Client: My target is the C2 tensin-type domain of cnrN, a phosphatidylinositol 3,4,5-trisphosphate 3-phosphatase from Dictyostelium discoideum. The site spans several strands and the neighbouring loops and helices.

The target sequence is: EFVLTFRSIELGPLTKDQANSLSFEIFEHAKEPILNFASSSNSIQIVPINNDNSESNNNNNNNNNNNNNNNNQQQQLYKIIILIQKKVQNDVLIRVYRGDTGKGKGKMKKQIFHLIFNIAFVNLDQCLFGMNEFDHFKSSKKYDPNLQMECRFQNN

My starting nanobody is: EVQLVESGGGVVQPGGSLRLSCAASGFTSDYLIQYWYRQAAGIERELIASISSSGRKQYVDSVKGRFTISRDNSENTMYLQMNSLRAEDTGLYYCARFVLDDDDDDPGSVDFSYYWGQGTLVTVSS

Predicted starting complex, target first:
């Protein structure tokens, strides 16, 4: 049976508030139990995205040109990295929520989007999904237009 | 209660075309993804194409460029357009629908349901 190791997910660019509010559920097989990664999990890292052009655009040359550039400063953006390192086969379902995905009836979680694919379609060299490939992404206008998810797999 | 019904199979010469349909009825939940599978005699079912609820399409290499999956959600129907058919495309073609229901008794638990059609036979022979 065809099996891959699901190494990681990266999702970004995101604002800091977005990155801190997202939670993930990953289903590795149609009949497997839920695997959950809340935003506080040790498996999730929130990493600033560095852009030399963005840092230099914060600078004083806007003041020297008498341009109205105070509102032009770019917000720091982030990506989420999820380390998985689990064998998967068949269908992979990734559900992305705003709020806590913890056990019990505590909070109402709001799904933002999901992404489902069969590993038979995975390209080991490149497995990228843009916003137009996310399912049920109604709030997409609230996110950076370059938002994408990269999934990394490897042979066993 | 819930039902998927394939149609459009038949006998066709190599190089020919067929269009398969998969009509869905009785479903109360949205699907996550729909599939076409095929099965040649004596071997396991092979996934060949998928279309997600957002319309994202994927194909296995053996059918890329020849087969096109599509849908008409207003008629609850999915299609597979098969062009440039080859003898190795012969088999029983199934549609399938993957549906996810959350379990209210255990919110961390989910139910997956695959629904299958009965299949429609495609024979490619001269």
């Amino acid at each position: 049976e065809f099996v891959l190791t699901f190494r990681s997910i990266e999702l970004g660019p995101l604002t800091k508030d977005q990155a801190n509010s997202l939670s993930f559920e990953i289903f590795e097989h149609a009949k497997e139990p839920i695997l959950n990664f809340a935003s506080s999990s040790n498996s999730i890292q929130i990493v600033p995205i560095n852009n030399d052009n963005s840092e230099s655009n914060n600078n004083n040359n806007n003041n020297n040109n008498n341009n109205n550039n105070n509102n032009n400063q770019q917000q720091q953006l982030y990506k989420i990295i999820i380390l998985i390192q689990k064998k998967v086969q068949n269908d992979v379902l990734i559900r992305v929520y705003r709020g806590d995905t913890g056990k019990g009836k505590g909070k109402m979680k709001k799904q933002i989007f999901h992404l489902i694919f069969n590993i038979a379609f995975v390209n080991l060299d490149q497995c990228l999904f843009g916003m137009n490939e996310f399912d049920h992404f109604k709030s997409s206008k609230k996110y950076d237009p370059n938002l994408q998810m990269e999934c990394r797999f490897q042979n066993n | 209660e819930v039902q998927l019904v394939e149609s459009g199979g038949g006998v066709v010469q190599p190089g020919g075309s067929l269009r398969l349909s998969c009509a869905a009825s009785g479903f109360t939940s949205d699907y996550l993804i729909q599939y076409w599978y095929r099965q040649a005699a004596g071997i396991e079912r092979e996934l060949i194409a998928s279309i997600s609820s957002s319309g994202r399409k994927q194909y296995v290499d053996s059918v890329k460029g020849r087969f096109t999956i599509s849908r008409d959600n207003s008629e609850n129907t999915m299609y597979l357009q098969m062009n440039s058919l080859r003898a190795e495309d012969t088999g029983l073609y199934y549609c399938a629908r993957f549906v996810l229901d959350d379990d209210d008794d255990d919110p961390g638990s989910v139910d997956f349901s695959y629904y299958w059609g009965q299949g429609t036979l495609v024979t490619v022979s001269s």

Consultant: Every structure and binding effect here, however plausible, is computed rather than measured. Numbering is sequential along each chain, with no antibody scheme.

The target offers hydrophobic Phe27, Leu93, Ile116 and Phe121 among charged residues. The binder's CDR1 rests against target Ile116, its CDR2 meets target Phe121 and Asp135, and its CDR3 reaches target Phe27, Asp91 and Arg95. Each trial mutates the best binder so far, the template, and is compared with it.

Client: What does tyrosine in place of Pro107 do in CDR3?

Consultant: Predicted affinity is about the same, so the template stays. The proline only grazes target Lys109, and the tyrosine finds no steady partner for its ring.

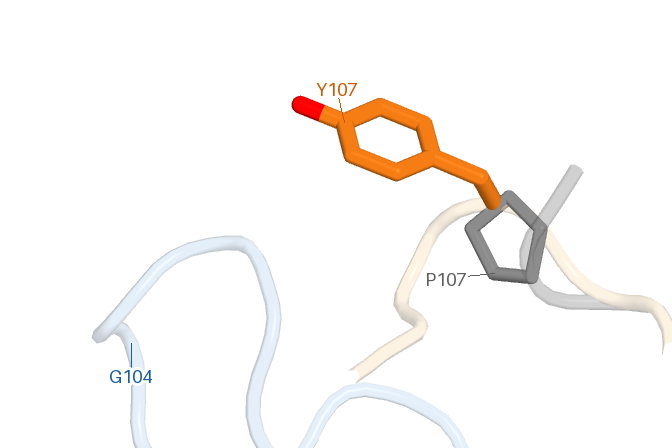
Tyrosine in place of Pro107 is shown with target Gly104, with the old side chain gray, the new one orange and the target blue. In every panel, a dashed line is a polar contact in that particular model; the text follows the consensus of the predictions, so the two can differ.

Client: And threonine in place of Ser109, in the same loop?

Consultant: It is level by the score and is not kept. Serine has no stable contact, while threonine, with its extra methyl group, merely brushes target Lys31, Glu32 and Lys107. New backbone hydrogen bonds nearby bring no net benefit.

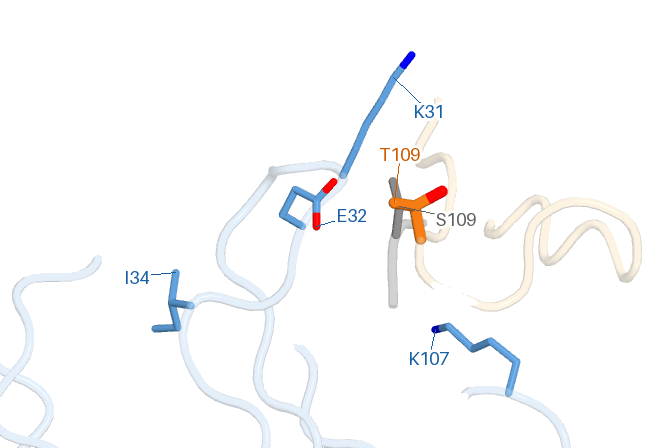
Threonine in place of Ser109 appears with target Lys31, Glu32, Ile34 and Lys107.

Client: What about valine in place of Ile33 in CDR1, with lysine in place of Tyr114 in CDR3?

Consultant: Predicted affinity hardly moves, and the template stands. The smaller valine still reaches target Ile116. Lysine replaces the tyrosine's hydrogen bond to target Asp91 with a salt bridge, plausibly an even trade.

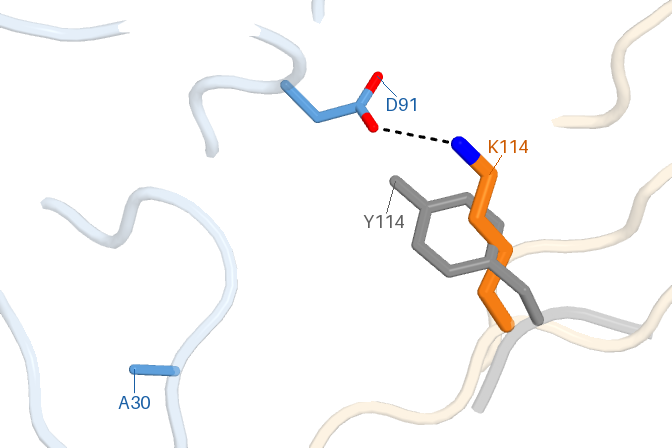
Lysine in place of Tyr114 is drawn with target Ala30 and Asp91.

Client: How does CDR3 fare with glutamate in place of Leu100 and phenylalanine in place of Gly108?

Consultant: The pair is equivalent by the score, so neither is kept. Leucine's packing against target Arg95 becomes a salt bridge, and phenylalanine lies along target Gly102, Lys103 and Gly104, where glycine has no lasting contact. Binder Arg56 loses its hydrogen bonds to the target backbone, which may offset these gains.

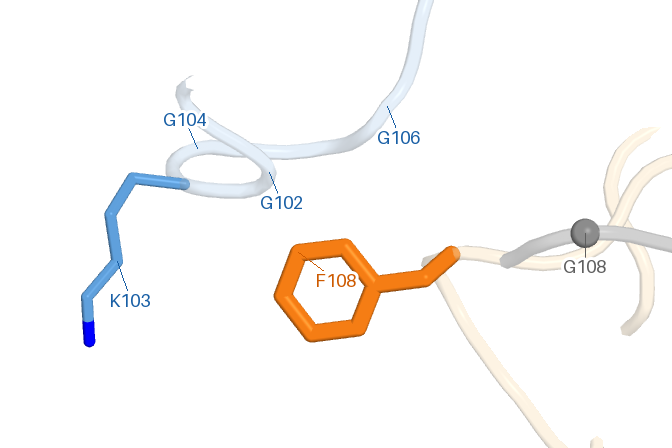
Phenylalanine in place of Gly108 is shown with target Gly102, Lys103 and Gly104, the old binder overlaid on the new pose.

Client: In CDR2, what follows from tyrosine in place of Ser54?

Consultant: Predicted affinity decreases, and serine stays. It hydrogen-bonds to target Asp135 through both backbone and side chain. Tyrosine rests against target Asp135 and His136 and bonds to the histidine instead, while binder Ser52 also loses its bond to that aspartate. The bulky ring probably disrupts a compact polar network.

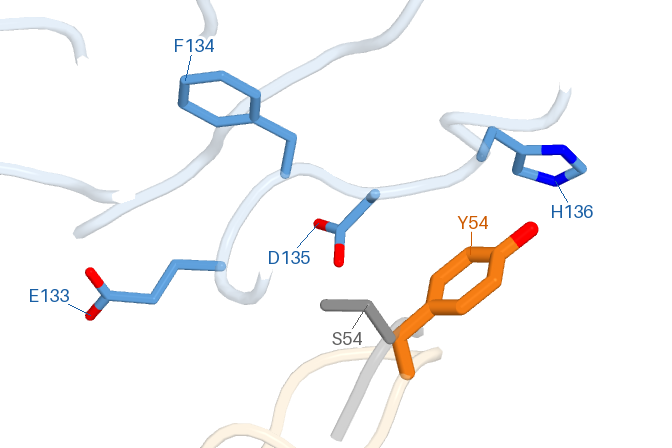
Tyrosine in place of Ser54 appears with target Glu133, Phe134, Asp135 and His136.

Client: What about tryptophan in place of Phe112 and tyrosine in place of Ser113, in CDR3?

Consultant: This design is slightly superior by the score and becomes the template. Tryptophan retains the phenylalanine's contacts with target Phe27, Ala30 and Leu93, adds target His29, and hydrogen-bonds to the backbone of that alanine. Its larger ring carries a donor that phenylalanine lacks. Neither residue at binder position 113 steadily touches the target, but this trial cannot separate the mutations.

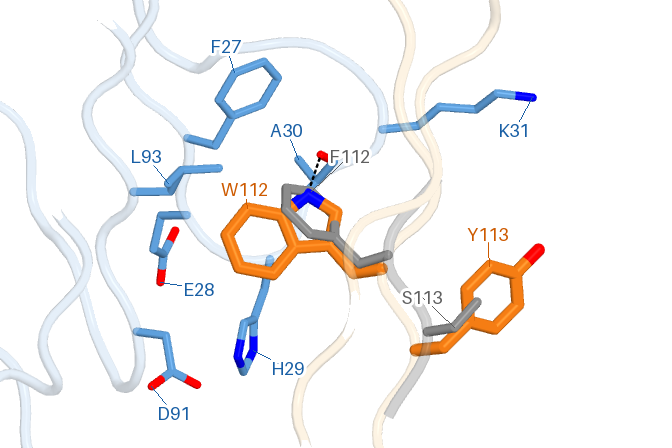
Tryptophan in place of Phe112 and tyrosine in place of Ser113 are drawn with target Phe27, His29, Ala30 and Leu93.

Client: And histidine in place of Gly108?

Consultant: Predicted affinity is essentially unchanged, so glycine remains. Glycine skims the target around Glu25 and Lys31, whereas histidine hydrogen-bonds to target Glu25, Asn36 and Lys109. Binder Tyr114 loses its bond to target Asp91, perhaps cancelling the benefit.

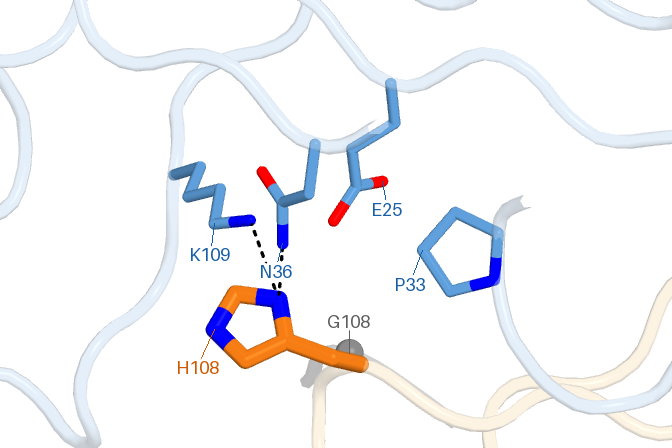
Histidine in place of Gly108 is shown with target Glu25, Pro33, Asn36 and Lys109.

Client: What does leucine in place of Tyr59 do in CDR2?

Consultant: It roughly ties by the score and is set aside. Both residues make only glancing contact with target Phe121, suggesting a peripheral position.

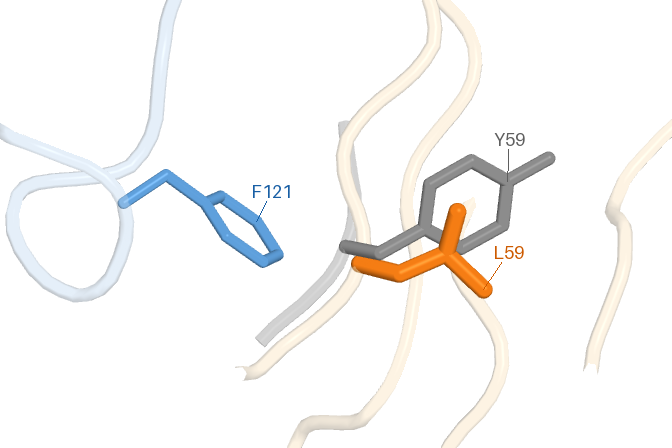
Leucine in place of Tyr59 appears with target Phe121.

Client: And asparagine in place of Arg56, also in CDR2?

Consultant: That is inferior by the score, so arginine stays. Arginine forms a salt bridge with target Asp135, lies against target Phe129 and Glu133, and hydrogen-bonds to the backbone of target Ile116 and Glu133. Asparagine holds only the glutamate contacts. This acidic patch seems to favor a long, positive side chain.

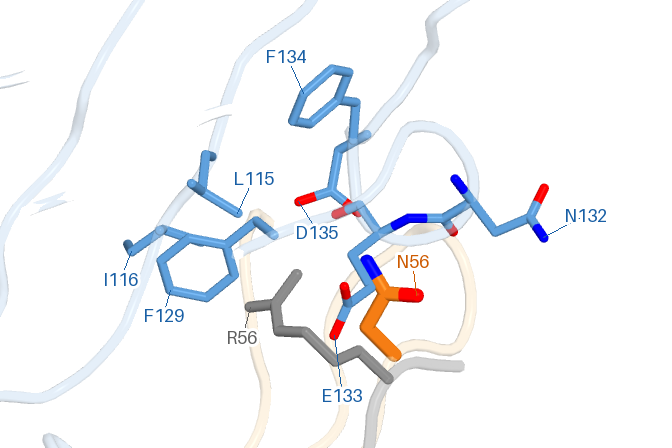
Asparagine in place of Arg56 is drawn with target Ile116, Phe129, Glu133 and Asp135.

Client: What comes of valine in place of Leu32 in CDR1, with arginine in place of Ser52 in CDR2?

Consultant: Predicted affinity increases, making this the template. The pose shifts: leucine sits against target Leu93, His114 and Ile116, but valine meets target Asp135. Arginine trades the serine's hydrogen bond to that aspartate for one to the backbone of target Ile116.

Binder Ser54 lets go of target Asp135, while binder Arg56 gains a salt bridge to target Glu133 and binder Leu100 settles against target His114 and His136. Extra positive charge may suit the acidic patch, though neither mutation can be credited alone.

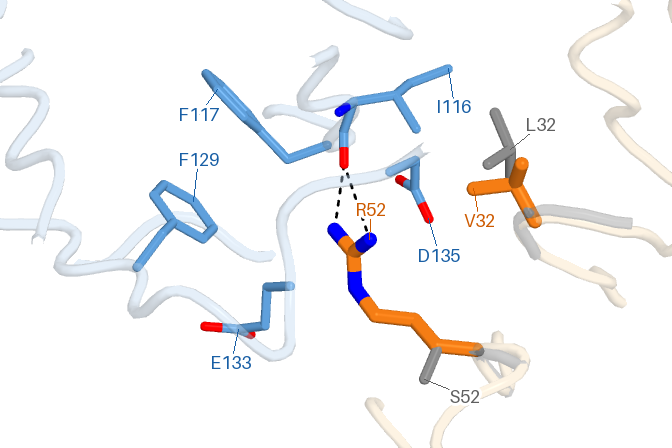
Valine in place of Leu32 and arginine in place of Ser52 are shown with target Ile116, Glu133 and Asp135, the old binder overlaid on the new pose.

Client: What about histidine in place of Leu100?

Consultant: Predicted affinity decreases sharply, and leucine is retained. Leucine fits against target His114, Asp135 and His136. Histidine touches and hydrogen-bonds to those target histidines, but binder Val110 loses target His114 and binder Trp112 loses target Lys31. A polar ring here may unseat the rest of CDR3.

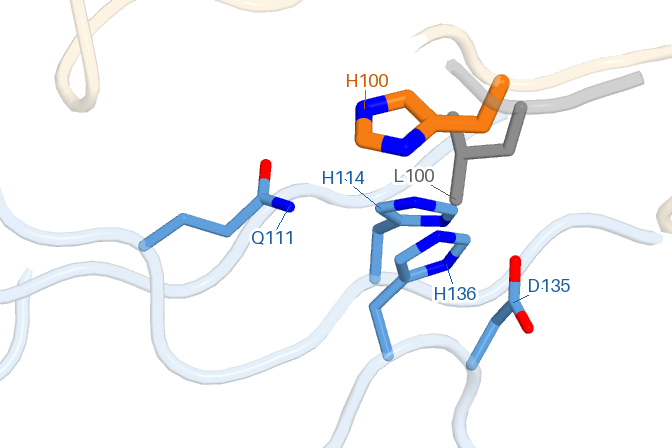
Histidine in place of Leu100 appears with target Gln111, His114, Asp135 and His136.

Client: And leucine in place of Asp111, further along CDR3?

Consultant: The mutant is inferior by the score and is dropped. Either side chain only grazes target Lys31, so local contacts do not explain it. The lost salt bridge between binder Asp102 and target Lys138 might contribute, as might removing negative charge near a lysine.

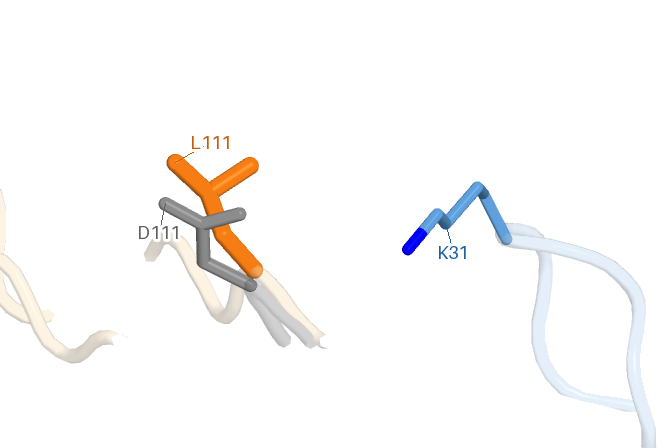
Leucine in place of Asp111 is drawn with target Lys31.

Client: How about alanine in place of Val110, with phenylalanine in place of Trp112?

Consultant: By the score this is far inferior, and the template holds. Alanine gives up the valine's packing against target His114 and scarcely reaches target Arg95 and Gln111. Phenylalanine keeps target Phe27 and Leu93 but loses target Ala30 and Lys31, including a backbone hydrogen bond to the lysine. Together, the smaller side chains probably cover this surface too sparsely.

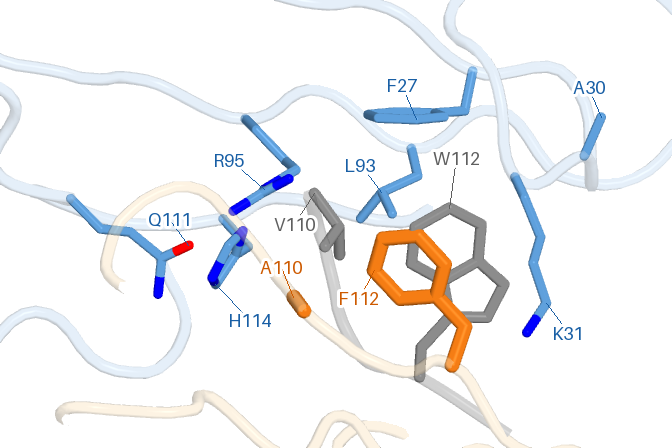
Alanine in place of Val110 and phenylalanine in place of Trp112 are shown with target Phe27, Lys31, Leu93 and His114.

Client: What does phenylalanine in place of Val110 do?

Consultant: Predicted affinity increases slightly, and the mutation joins the template. Valine contacts target His114, and phenylalanine extends that to target Phe27, Arg95 and Gln111. The broad ring likely covers these strands more fully, although binder Asp102 loses its salt bridge to target Lys138.

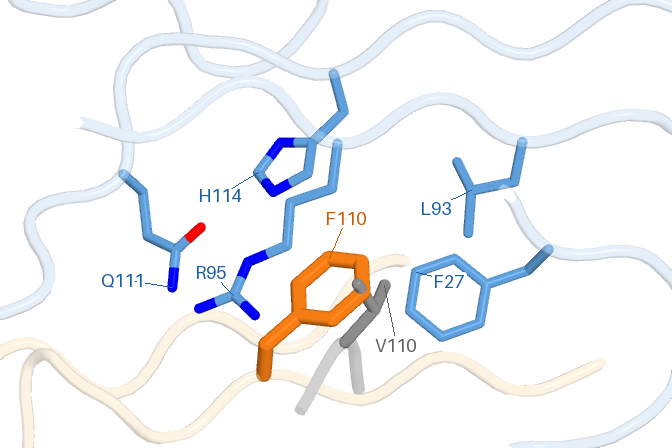
Phenylalanine in place of Val110 appears with target Phe27, Arg95, Gln111 and His114.

Client: And glutamate in place of Asp111?

Consultant: The two are comparable by the score, so aspartate stays. In this template it forms a salt bridge with target Lys31, which glutamate preserves. Given the leucine result, charge seems to matter more than length here.

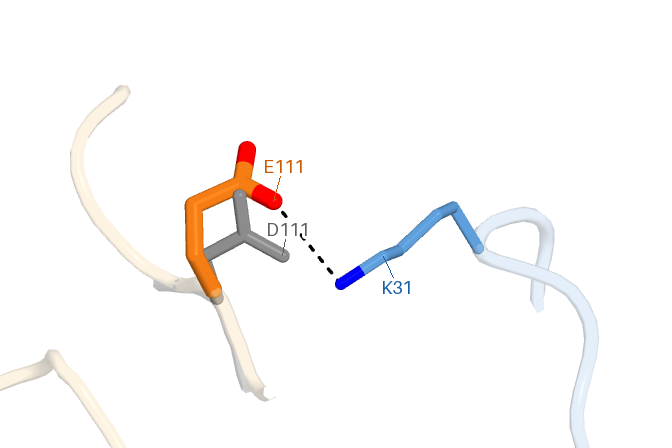
Glutamate in place of Asp111 is drawn with target Lys31.

Client: What about phenylalanine in place of Tyr59 in CDR2, with leucine in place of Phe98 in CDR3?

Consultant: Predicted affinity decreases greatly, and neither is kept. Binder position 59 still only brushes target Phe121. Binder Phe98 spans target Leu93 and Ile116, whereas leucine reaches just the isoleucine, and binder Leu100 and Asp102 lose contacts with target His136. Losing the ring over this hydrophobic patch is a plausible cause, but no trial isolates it.

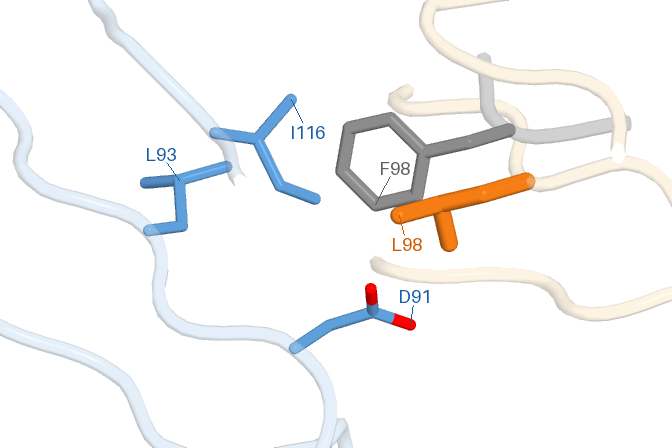
Leucine in place of Phe98 is shown with target Asp91, Leu93 and Ile116.

Client: Which design is best overall?

Consultant: The current template, carrying Val32, Arg52, Phe110, Trp112 and Tyr113. It is far superior to the start by the score, and its interface is confidently predicted.

Its sequence is: EVQLVESGGGVVQPGGSLRLSCAASGFTSDYVIQYWYRQAAGIERELIASIRSSGRKQYVDSVKGRFTISRDNSENTMYLQMNSLRAEDTGLYYCARFVLDDDDDDPGSFDWYYYWGQGTLVTVSS

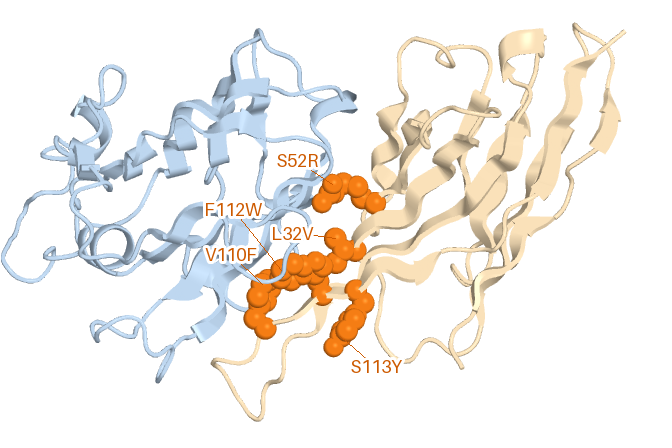
The final complex shows the target in pale blue and the binder in pale orange, with side chains that differ from the start as orange spheres.

Client: So what does this target want from a binder?

Consultant: The predictions favor large hydrophobic side chains in CDR3. Binder Phe98, Leu100, Phe110 and Trp112 together cover target Phe27, Leu93, His114 and Ile116. Around them, complementary charges are favored: binder Arg52 and Arg56 for target Asp135 and Glu133, and an acid at binder position 111 for target Lys31. Binder Tyr35 and Tyr114 hydrogen-bond to target Asp91, while binder Leu47, Ser50 and Gln58, untested here, cover target Phe121.

In the binder, the predictions argue against a short neutral residue at 56, histidine at 100, leucine at 111 and, in the starting pose, tyrosine at 54. They also disfavor shrinking 110 and 112 together, or pairing leucine at 98 with phenylalanine at 59. The mutations tried at 107 to 109 change little, so added contacts alone do not ensure higher predicted affinity.